# Substitutions in a nanobody against a fungal CFEM domain protein

The target was an extracellular membrane CFEM domain-containing protein from Chaetothyriales.

Target sequence: MRLPTLLVFSAVSVAASAQDWAPCAGYVTDVWNDYTKCTCQASMECYSADGFTFWRSRLDCSAITPGYKVRAVVNIPYWFDDHSDWLEAPGTVYSDVDTNSTPTNCYVDVTTT

Starting nanobody, numbered sequentially rather than by an antibody scheme: QVQLQESGGGLVQPGGSLRLSCAASGSIASINVMGWYRQTPGNQRELVATIISYGKIKYADSLKGRFTISRENAENTVYLQMNSLKPEDTAIYYCKYFEFGPDGDAVDYWGQGTQVTVSS

The predicted pose of the binder on its target:
Amino acid sequence: MRLPTLLVFSAVSVAASAQDWAPCAGYVTDVWNDYTKCTCQASMECYSADGFTFWRSRLDCSAITPGYKVRAVVNIPYWFDDHSDWLEAPGTVYSDVDTNSTPTNCYVDVTTT
Amino acid sequence: QVQLQESGGGLVQPGGSLRLSCAASGSIASINVMGWYRQTPGNQRELVATIISYGKIKYADSLKGRFTISRENAENTVYLQMNSLKPEDTAIYYCKYFEFGPDGDAVDYWGQGTQVTVSS
Repeated sequence: MRLPTLLVFSAVSVAASAQDWAPCAGYVTDVWNDYTKCTCQASMECYSADGFTFWRSRLDCSAITPGYKVRAVVNIPYWFDDHSDWLEAPGTVYSDVDTNSTPTNCYVDVTTT
Repeated sequence: QVQLQESGGGLVQPGGSLRLSCAASGSIASINVMGWYRQTPGNQRELVATIISYGKIKYADSLKGRFTISRENAENTVYLQMNSLKPEDTAIYYCKYFEFGPDGDAVDYWGQGTQVTVSS
């Protein structure tokens, strides 16, 4: 007689962490202030969890001249640059979160739409 | 949403070995962390071992050399090999899954926990 194998499937999931994103130590903020184009600031934010540090770029714009779009760009040595979403009106956007690269620079990128 | 399925706990003699498994299913983010924490009565959960989806690993310093975490990404499953078990390793071991949601918010999922008992 064989006893049935019982697998316990009831995983209890709890969403949300109390920690918040914070400015990354040792990284600079880039500011672009050109009244013909935009007023924007690109910065880097860091989050620590489970023994790892995660990062993202943040773009804040208080003004964007119609016809322009803006993003934050992060330089990653020996790899493609990382970037936020494009922003075409005042607001805040972010890049995707990353942890597997070593960023060096964060700056504002402005171009025509 | 993510669902976690834990297995592999139980009772073992000192010096013995156990292998824990935790399989994640559902909407799995490309960058995620899985691993184990453990908890004894009256204490906070403590990190045992974690592994990020691209393979970087973190261990609790006190457990280096005895415990090994590994990951099978095709099935989103992590394994904790626990060797040379001691009575002080007796605890509830919880699988944890961590990711960022679409707007960058942190999201944690925890398993129900698996009892590991090392009797002298």

Every structure and binding outcome described here came from computation, not experiment.

1. The first design carried Ile52→Arg + Tyr54→Leu + Ile57→Asn. In the starting binder, the first parent, these CDR2 residues lay against the target: Ile52 on Phe52 and Thr99, Tyr54 on Thr99 and Asn100, and Ile57 marginally on Phe52. With the three introduced, predicted binding weakened sharply, and no reliable complex emerged. Charged arginine may have suited the largely nonpolar site poorly, but its effect was not isolated.

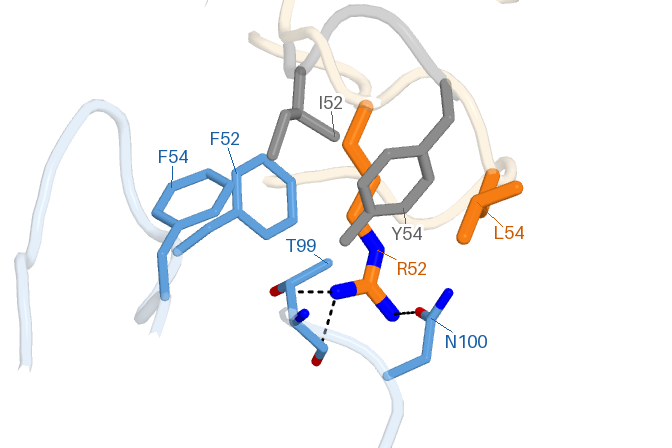
Ile52→Arg + Tyr54→Leu near target Phe52, Phe54, Thr99 and Asn100, with old side chains gray, new ones orange and target residues blue. Each close-up shows one of several predicted models, with close polar atoms joined by dashes; a bond that most other predictions lack is treated as absent in the text.

2. Tyr54→Gln alone replaced the ring lying on target Thr99 and Asn100. Predicted engagement was preserved. Glutamine only grazed Thr99, suggesting that the ring's packing contributed little. The parent was retained.

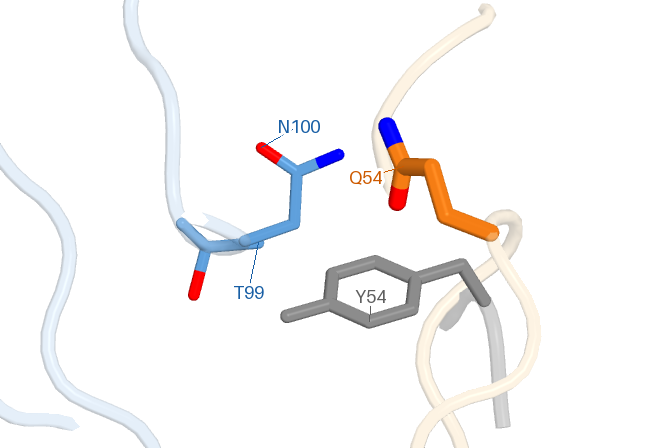
Tyr54→Gln beside target Thr99 and Asn100.

3. Ile52→Met + Lys56→Val + Gly104→Tyr changed two residues resting on target Phe52 and a CDR3 glycine whose backbone hydrogen-bonded to target Trp21. Predicted affinity fell steeply, leaving no dependable pose. Tyrosine may have crowded or restricted the loop, although any of the three could have been responsible.

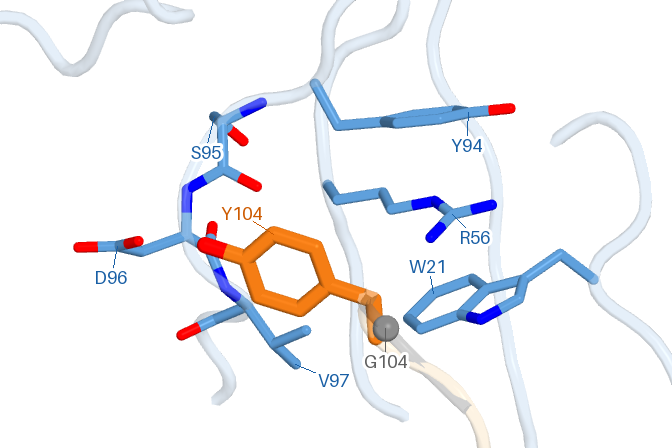
Gly104→Tyr, overlaid on the parent's pose, near target Trp21, Arg56 and Val97.

4. Tyr54→Asn + Phe98→Ile + Gly104→Glu altered the binder's contacts with target Thr99 and Asn100, with Tyr47, Ala49 and Phe54, and with Trp21, respectively. Modelled recognition was far poorer, and the binder could not be placed with confidence. Since position 54 had tolerated an amide, the two CDR3 substitutions were the likelier causes.

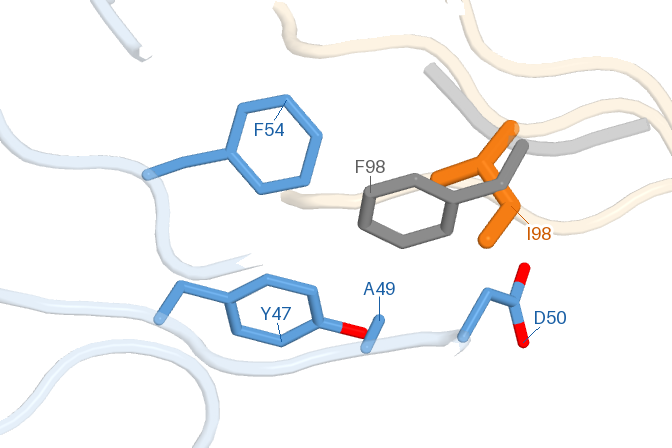
Phe98→Ile among target Tyr47, Ala49, Asp50 and Phe54.

5. Gly104→Phe alone added a ring where the binder's backbone bonded to target Trp21. Binding was predicted to weaken. The hydrogen bond survived and the ring reached target Val97, so the contacts did not explain the loss. The loop may have favored glycine's conformational freedom.

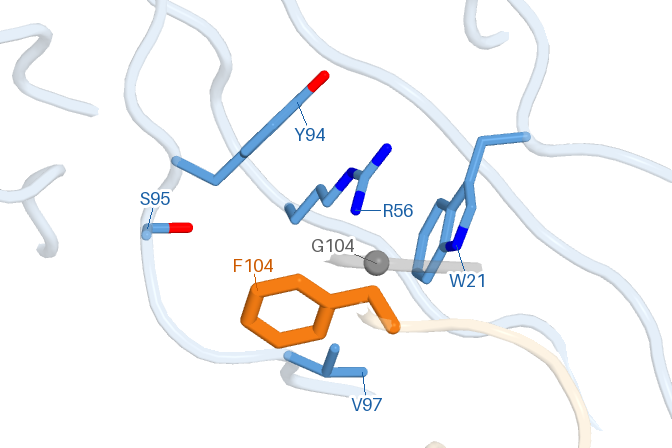
Gly104→Phe near target Trp21, Arg56 and Val97.

6. Tyr54→Phe + Phe100→Tyr + Gly104→Ser removed one hydroxyl and added two. Binder Tyr54 had touched target Thr99 and Asn100, and Gly104 target Trp21, while Phe100 had nestled among target Trp21, Tyr47, Phe54 and Val97. Predicted engagement was severely impaired, with no credible complex. Burying a hydroxyl in that hydrophobic cluster may have been costly, as may losing the glycine.

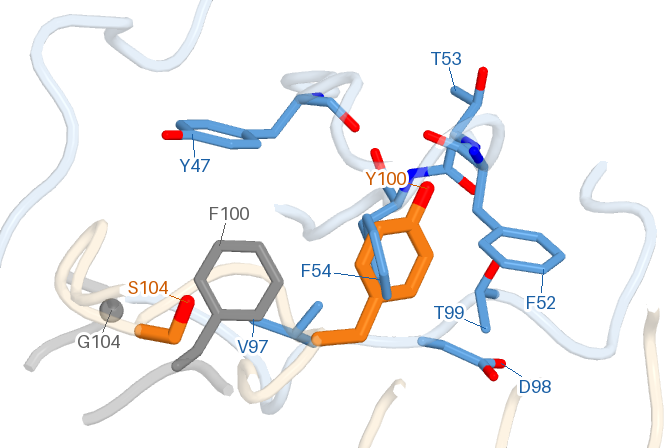
Phe100→Tyr + Gly104→Ser, overlaid on the parent's pose, near target Tyr47, Phe54 and Val97.

7. Val33→Gln + Tyr54→Trp + Phe98→Tyr enlarged three binder residues. CDR1 Val33 had touched target Asp50 and Phe52, Tyr54 target Thr99 and Asn100, and Phe98 target Tyr47, Ala49 and Phe54. Computed affinity dropped greatly, and the pose became uncertain. Crowding was plausible but could not be assigned to one site.

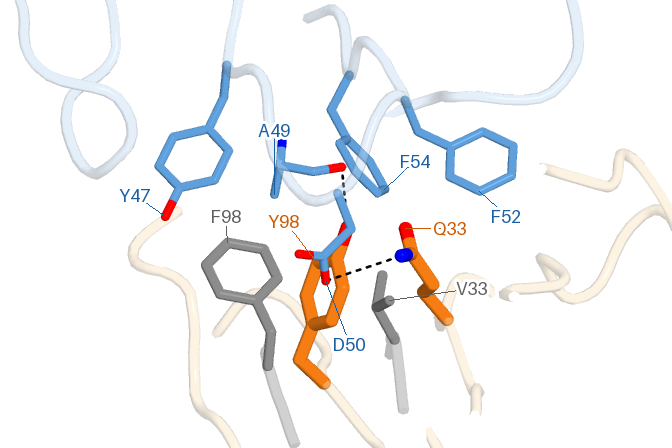
Phe98→Tyr + Val33→Gln near target Tyr47, Asp50, Phe52 and Phe54.

8. Ile52→Leu moved the branch point of a side chain lying on target Phe52 and Thr99. In this variant, predicted recognition was better. Leucine kept both contacts and added target Phe54, which binder Ile31 now also touched. The new shape probably fitted the two aromatic rings more closely. This design became the parent.

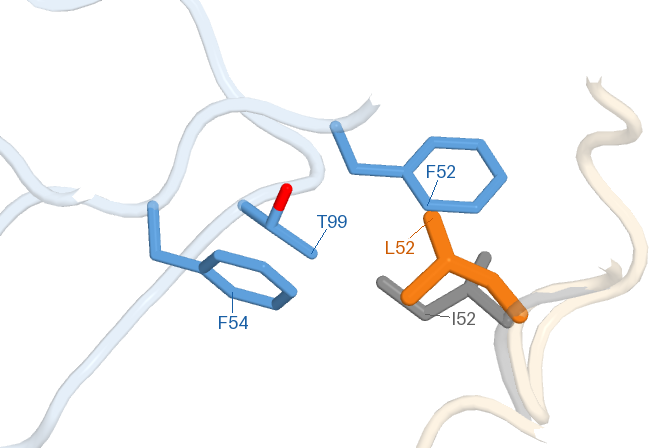
Ile52→Leu beside target Phe52, Phe54 and Thr99.

9. Next came Thr50→Ser + Lys58→Glu + Phe100→Leu. Binder Thr50 had packed against target Asp50 and hydrogen-bonded to its backbone, Lys58 had lain on target Gly51 and Phe52, and Phe100 had occupied the hydrophobic cluster. Predicted binding weakened. The pose shifted: Ser50 kept only the hydrogen bond, Leu100 missed target Val97, and binder Ile31 and Leu47 lost their contacts, although Glu58 retained lysine's. Reduced packing was a likely cause.

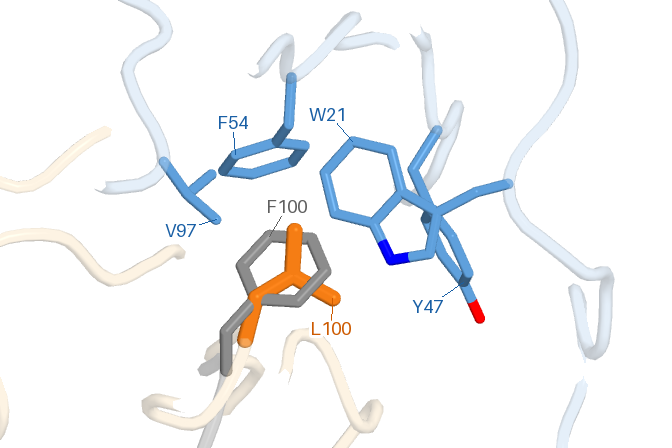
Phe100→Leu, with the parent overlaid on the new pose, among target Trp21, Tyr47, Phe54 and Val97.

10. Lys56→Tyr replaced a side chain resting on target Phe52. Engagement was predicted to be preserved. Tyrosine instead packed against and hydrogen-bonded to target Asn100, apparently an even exchange, and the parent stood.

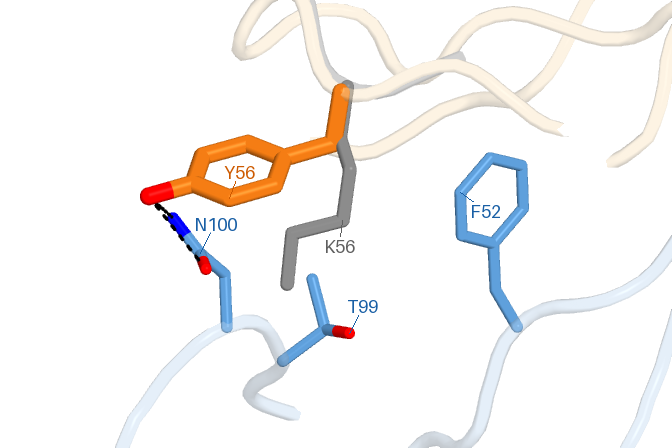
Lys56→Tyr near target Phe52, Thr99 and Asn100.

11. Val33→Tyr + Lys58→His + Lys96→Asn surrounded the target's Asp50 loop. Binder Val33 had touched target Asp50 and Phe52, Lys58 had touched Gly51 and Phe52, and Lys96 had formed a salt bridge with Asp50. Predicted affinity fell drastically, without a trustworthy pose. Losing the charge pair was a plausible cause, as was bulk at position 33.

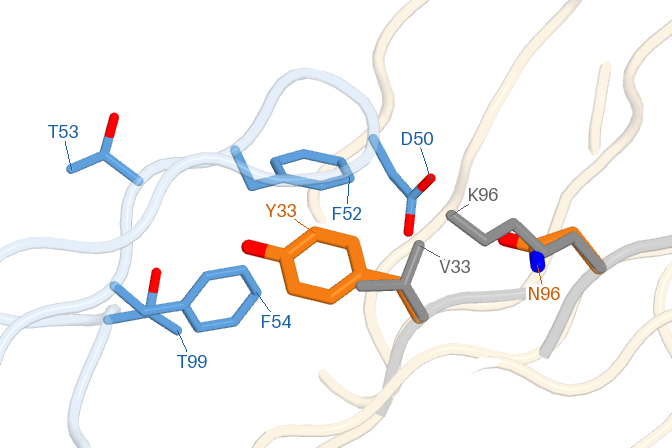
Val33→Tyr + Lys96→Asn, overlaid on the parent's pose, near target Asp50 and Phe52.

12. Lys96→His changed only the salt-bridge partner of target Asp50. Modelled recognition was far poorer, and no convincing complex formed. Histidine is shorter and mostly uncharged at neutral pH, so it probably could not replace lysine against the carboxylate.

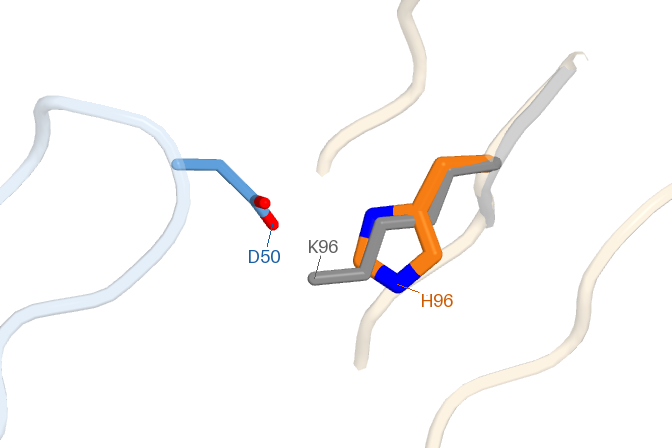
Lys96→His, overlaid on the parent's pose, beside target Asp50.

13. Ile57→Thr + Lys58→Ala + Pro102→Arg followed. Binder Ile57 had grazed target Phe52, Lys58 had rested on Gly51 and Phe52, and Pro102 had made no lasting contact. Predicted binding stayed about the same. The new residues reproduced that pattern, and binder Val33 additionally reached target Phe54. Lysine's length and charge seemed dispensable at position 58, but the design was not carried forward.

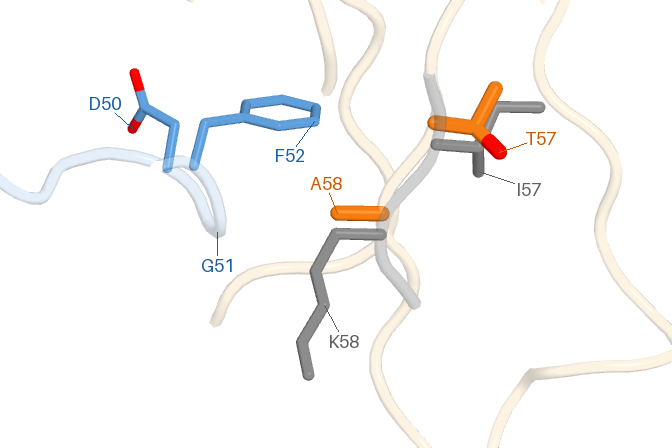
Lys58→Ala + Ile57→Thr near target Asp50, Gly51 and Phe52.

14. Phe98→Val alone removed the binder ring lying on target Tyr47, Ala49 and Phe54. Predicted engagement was badly impaired, and the placement became unreliable. Valine is hydrophobic too, but probably lacked the size and flat face needed to span this patch.

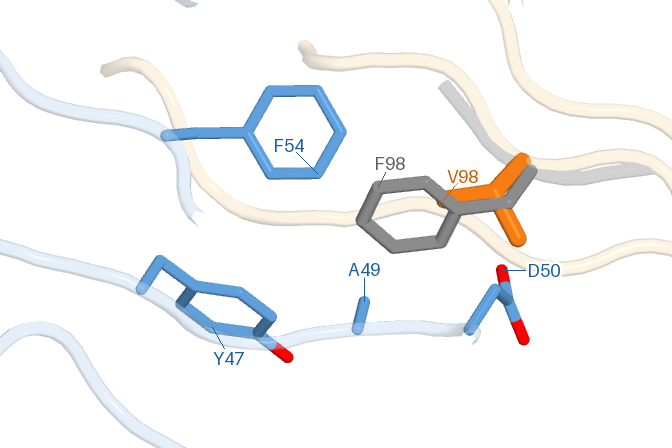
Phe98→Val, overlaid on the parent's pose, among target Tyr47, Ala49, Asp50 and Phe54.

15. Tyr54→Phe + Lys56→Glu + Phe100→Tyr altered a faint contact with target Asn100, packing on target Phe52, and the ring in the hydrophobic cluster. Computed affinity fell steeply, with no dependable pose. The hydroxyl at position 100 was again suspect, but both designs containing it also carried Tyr54→Phe, and this one reversed a charge.

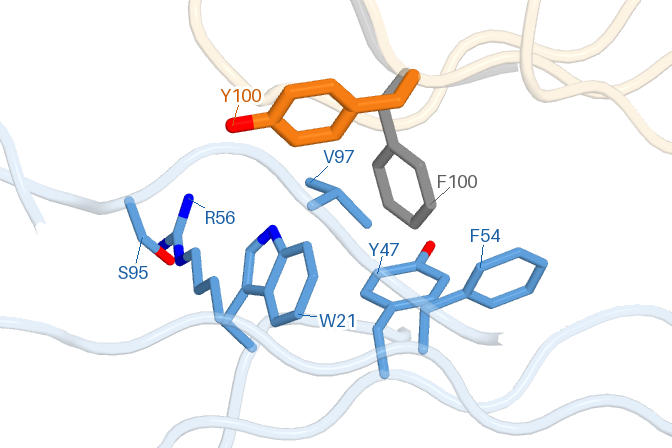
Phe100→Tyr, overlaid on the parent's pose, among target Trp21, Tyr47, Phe54 and Val97.

16. Val33→Ser + Lys58→Asn + Ala106→Pro changed binder residues touching, respectively, target Asp50 and Phe52, Gly51 and Phe52, and Tyr47. Predicted recognition was better. All those contacts persisted, while Ser33 hydrogen-bonded to target Asp50, Asn58 bonded to its backbone, and binder Thr50 gained packing on target Phe52. The added bonds may have secured the target loop, and proline may have stiffened CDR3, but their shares could not be separated. This design became the parent.

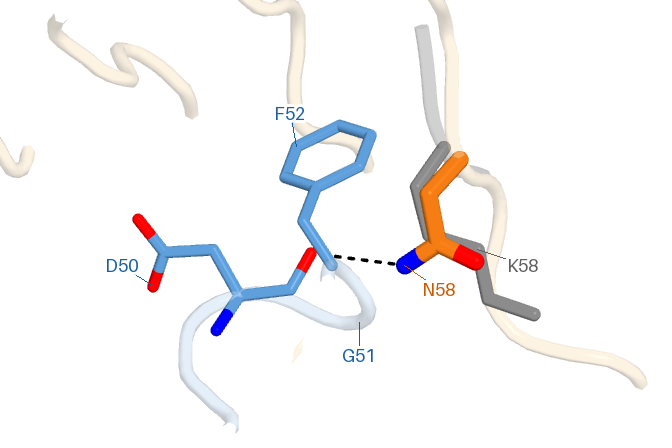
Lys58→Asn beside target Asp50, Gly51 and Phe52.

17. Ile31→Leu + Tyr54→Asn + Ile57→Thr came next. Binder Ile31 had touched target Phe54, and Ile57 had brushed Phe52. In this parent, Tyr54 packed on target Thr99 and Asn100 and hydrogen-bonded to the Thr99 backbone. Binding was predicted to stay about the same. Leu31 added target Val97, Asn54 only skimmed tyrosine's former partners, and Thr57 behaved like isoleucine. The gain and loss were either small or offsetting, and the parent was kept.

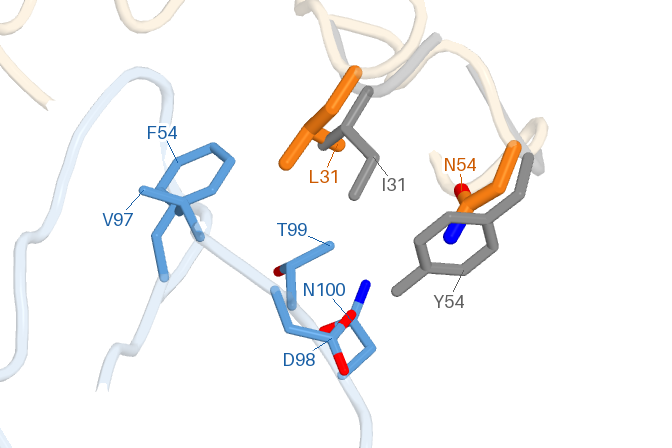
Ile31→Leu + Tyr54→Asn near target Phe54, Val97, Thr99 and Asn100.

18. Thr50→Asp + Ile57→Leu + Phe100→Leu replaced a hydrogen-bond partner of the target Asp50 backbone, a marginal contact with target Phe52, and the ring in the hydrophobic cluster. Predicted engagement was severely impaired, leaving no credible pose. The new carboxylate may have been repelled by target Asp50, and leucine may have underfilled the cluster.

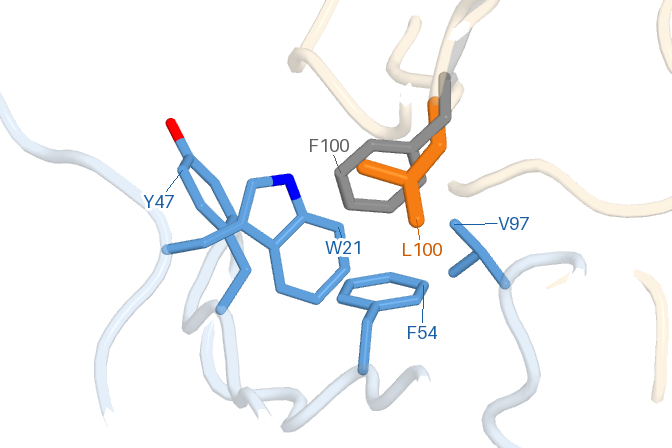
Phe100→Leu, overlaid on the parent's pose, among target Trp21, Tyr47, Phe54 and Val97.

19. Leu52→Phe + Tyr54→Asp + Phe100→Gly changed the binder's contacts with target Phe52, Phe54 and Thr99, with Thr99 and Asn100, and with the hydrophobic cluster, respectively. Predicted affinity fell sharply, and no reliable complex emerged. Glycine presumably left a cavity, although crowding at position 52 or the charge at 54 could also have contributed.

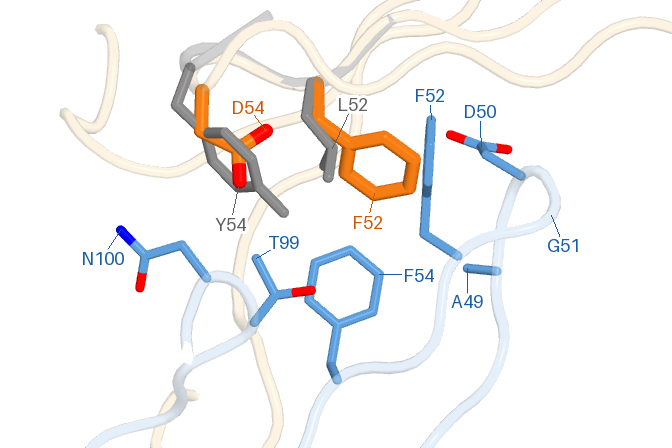
Leu52→Phe + Tyr54→Asp, overlaid on the parent's pose, near target Phe52, Phe54, Thr99 and Asn100.

Design 16 was the best overall, carrying Val33→Ser + Ile52→Leu + Lys58→Asn + Ala106→Pro. It was predicted to bind better than the starting nanobody, with moderate confidence in the modelled interface.

Final sequence: QVQLQESGGGLVQPGGSLRLSCAASGSIASINSMGWYRQTPGNQRELVATILSYGKINYADSLKGRFTISRENAENTVYLQMNSLKPEDTAIYYCKYFEFGPDGDPVDYWGQGTQVTVSS

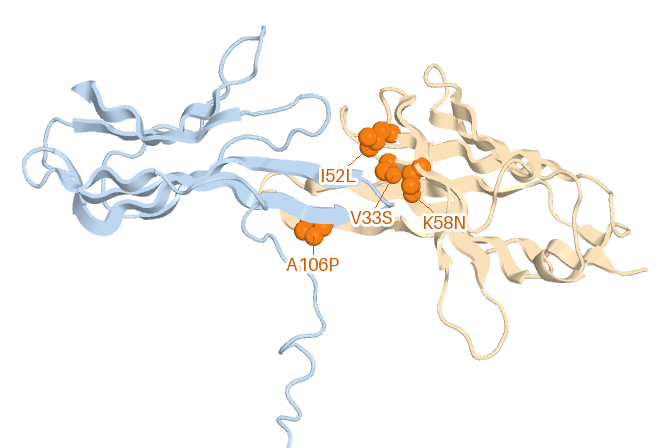
The final complex, with the target pale blue, the binder pale orange and the side chains that differ from the start as orange spheres.

The predictions favored a binder that satisfied target Asp50 and covered the neighboring aromatic surface. Around Asp50, they favored positively charged Lys96 and the neutral hydrogen-bonding residues Tyr37 and Thr50, joined by Ser33 and Asn58, which were tested only together with Pro106. On the hydrophobic side, they favored binder Phe98 over target Tyr47, Ala49 and Phe54, binder Phe100 among target Trp21, Tyr47, Phe54 and Val97, and binder Leu52 against target Phe52 and Phe54. Glycine was preferred at binder position 104, beside target Trp21. Positions 31, 54, 56, 57 and 102 tolerated some change without a predicted gain.

The clearest substitutions to avoid, each tested alone, were Lys96→His, Phe98→Val and Gly104→Phe. On weaker evidence from combined substitutions, the predictions also disfavored larger residues at binder position 33, an acid at 50, and smaller or hydroxylated side chains at 100.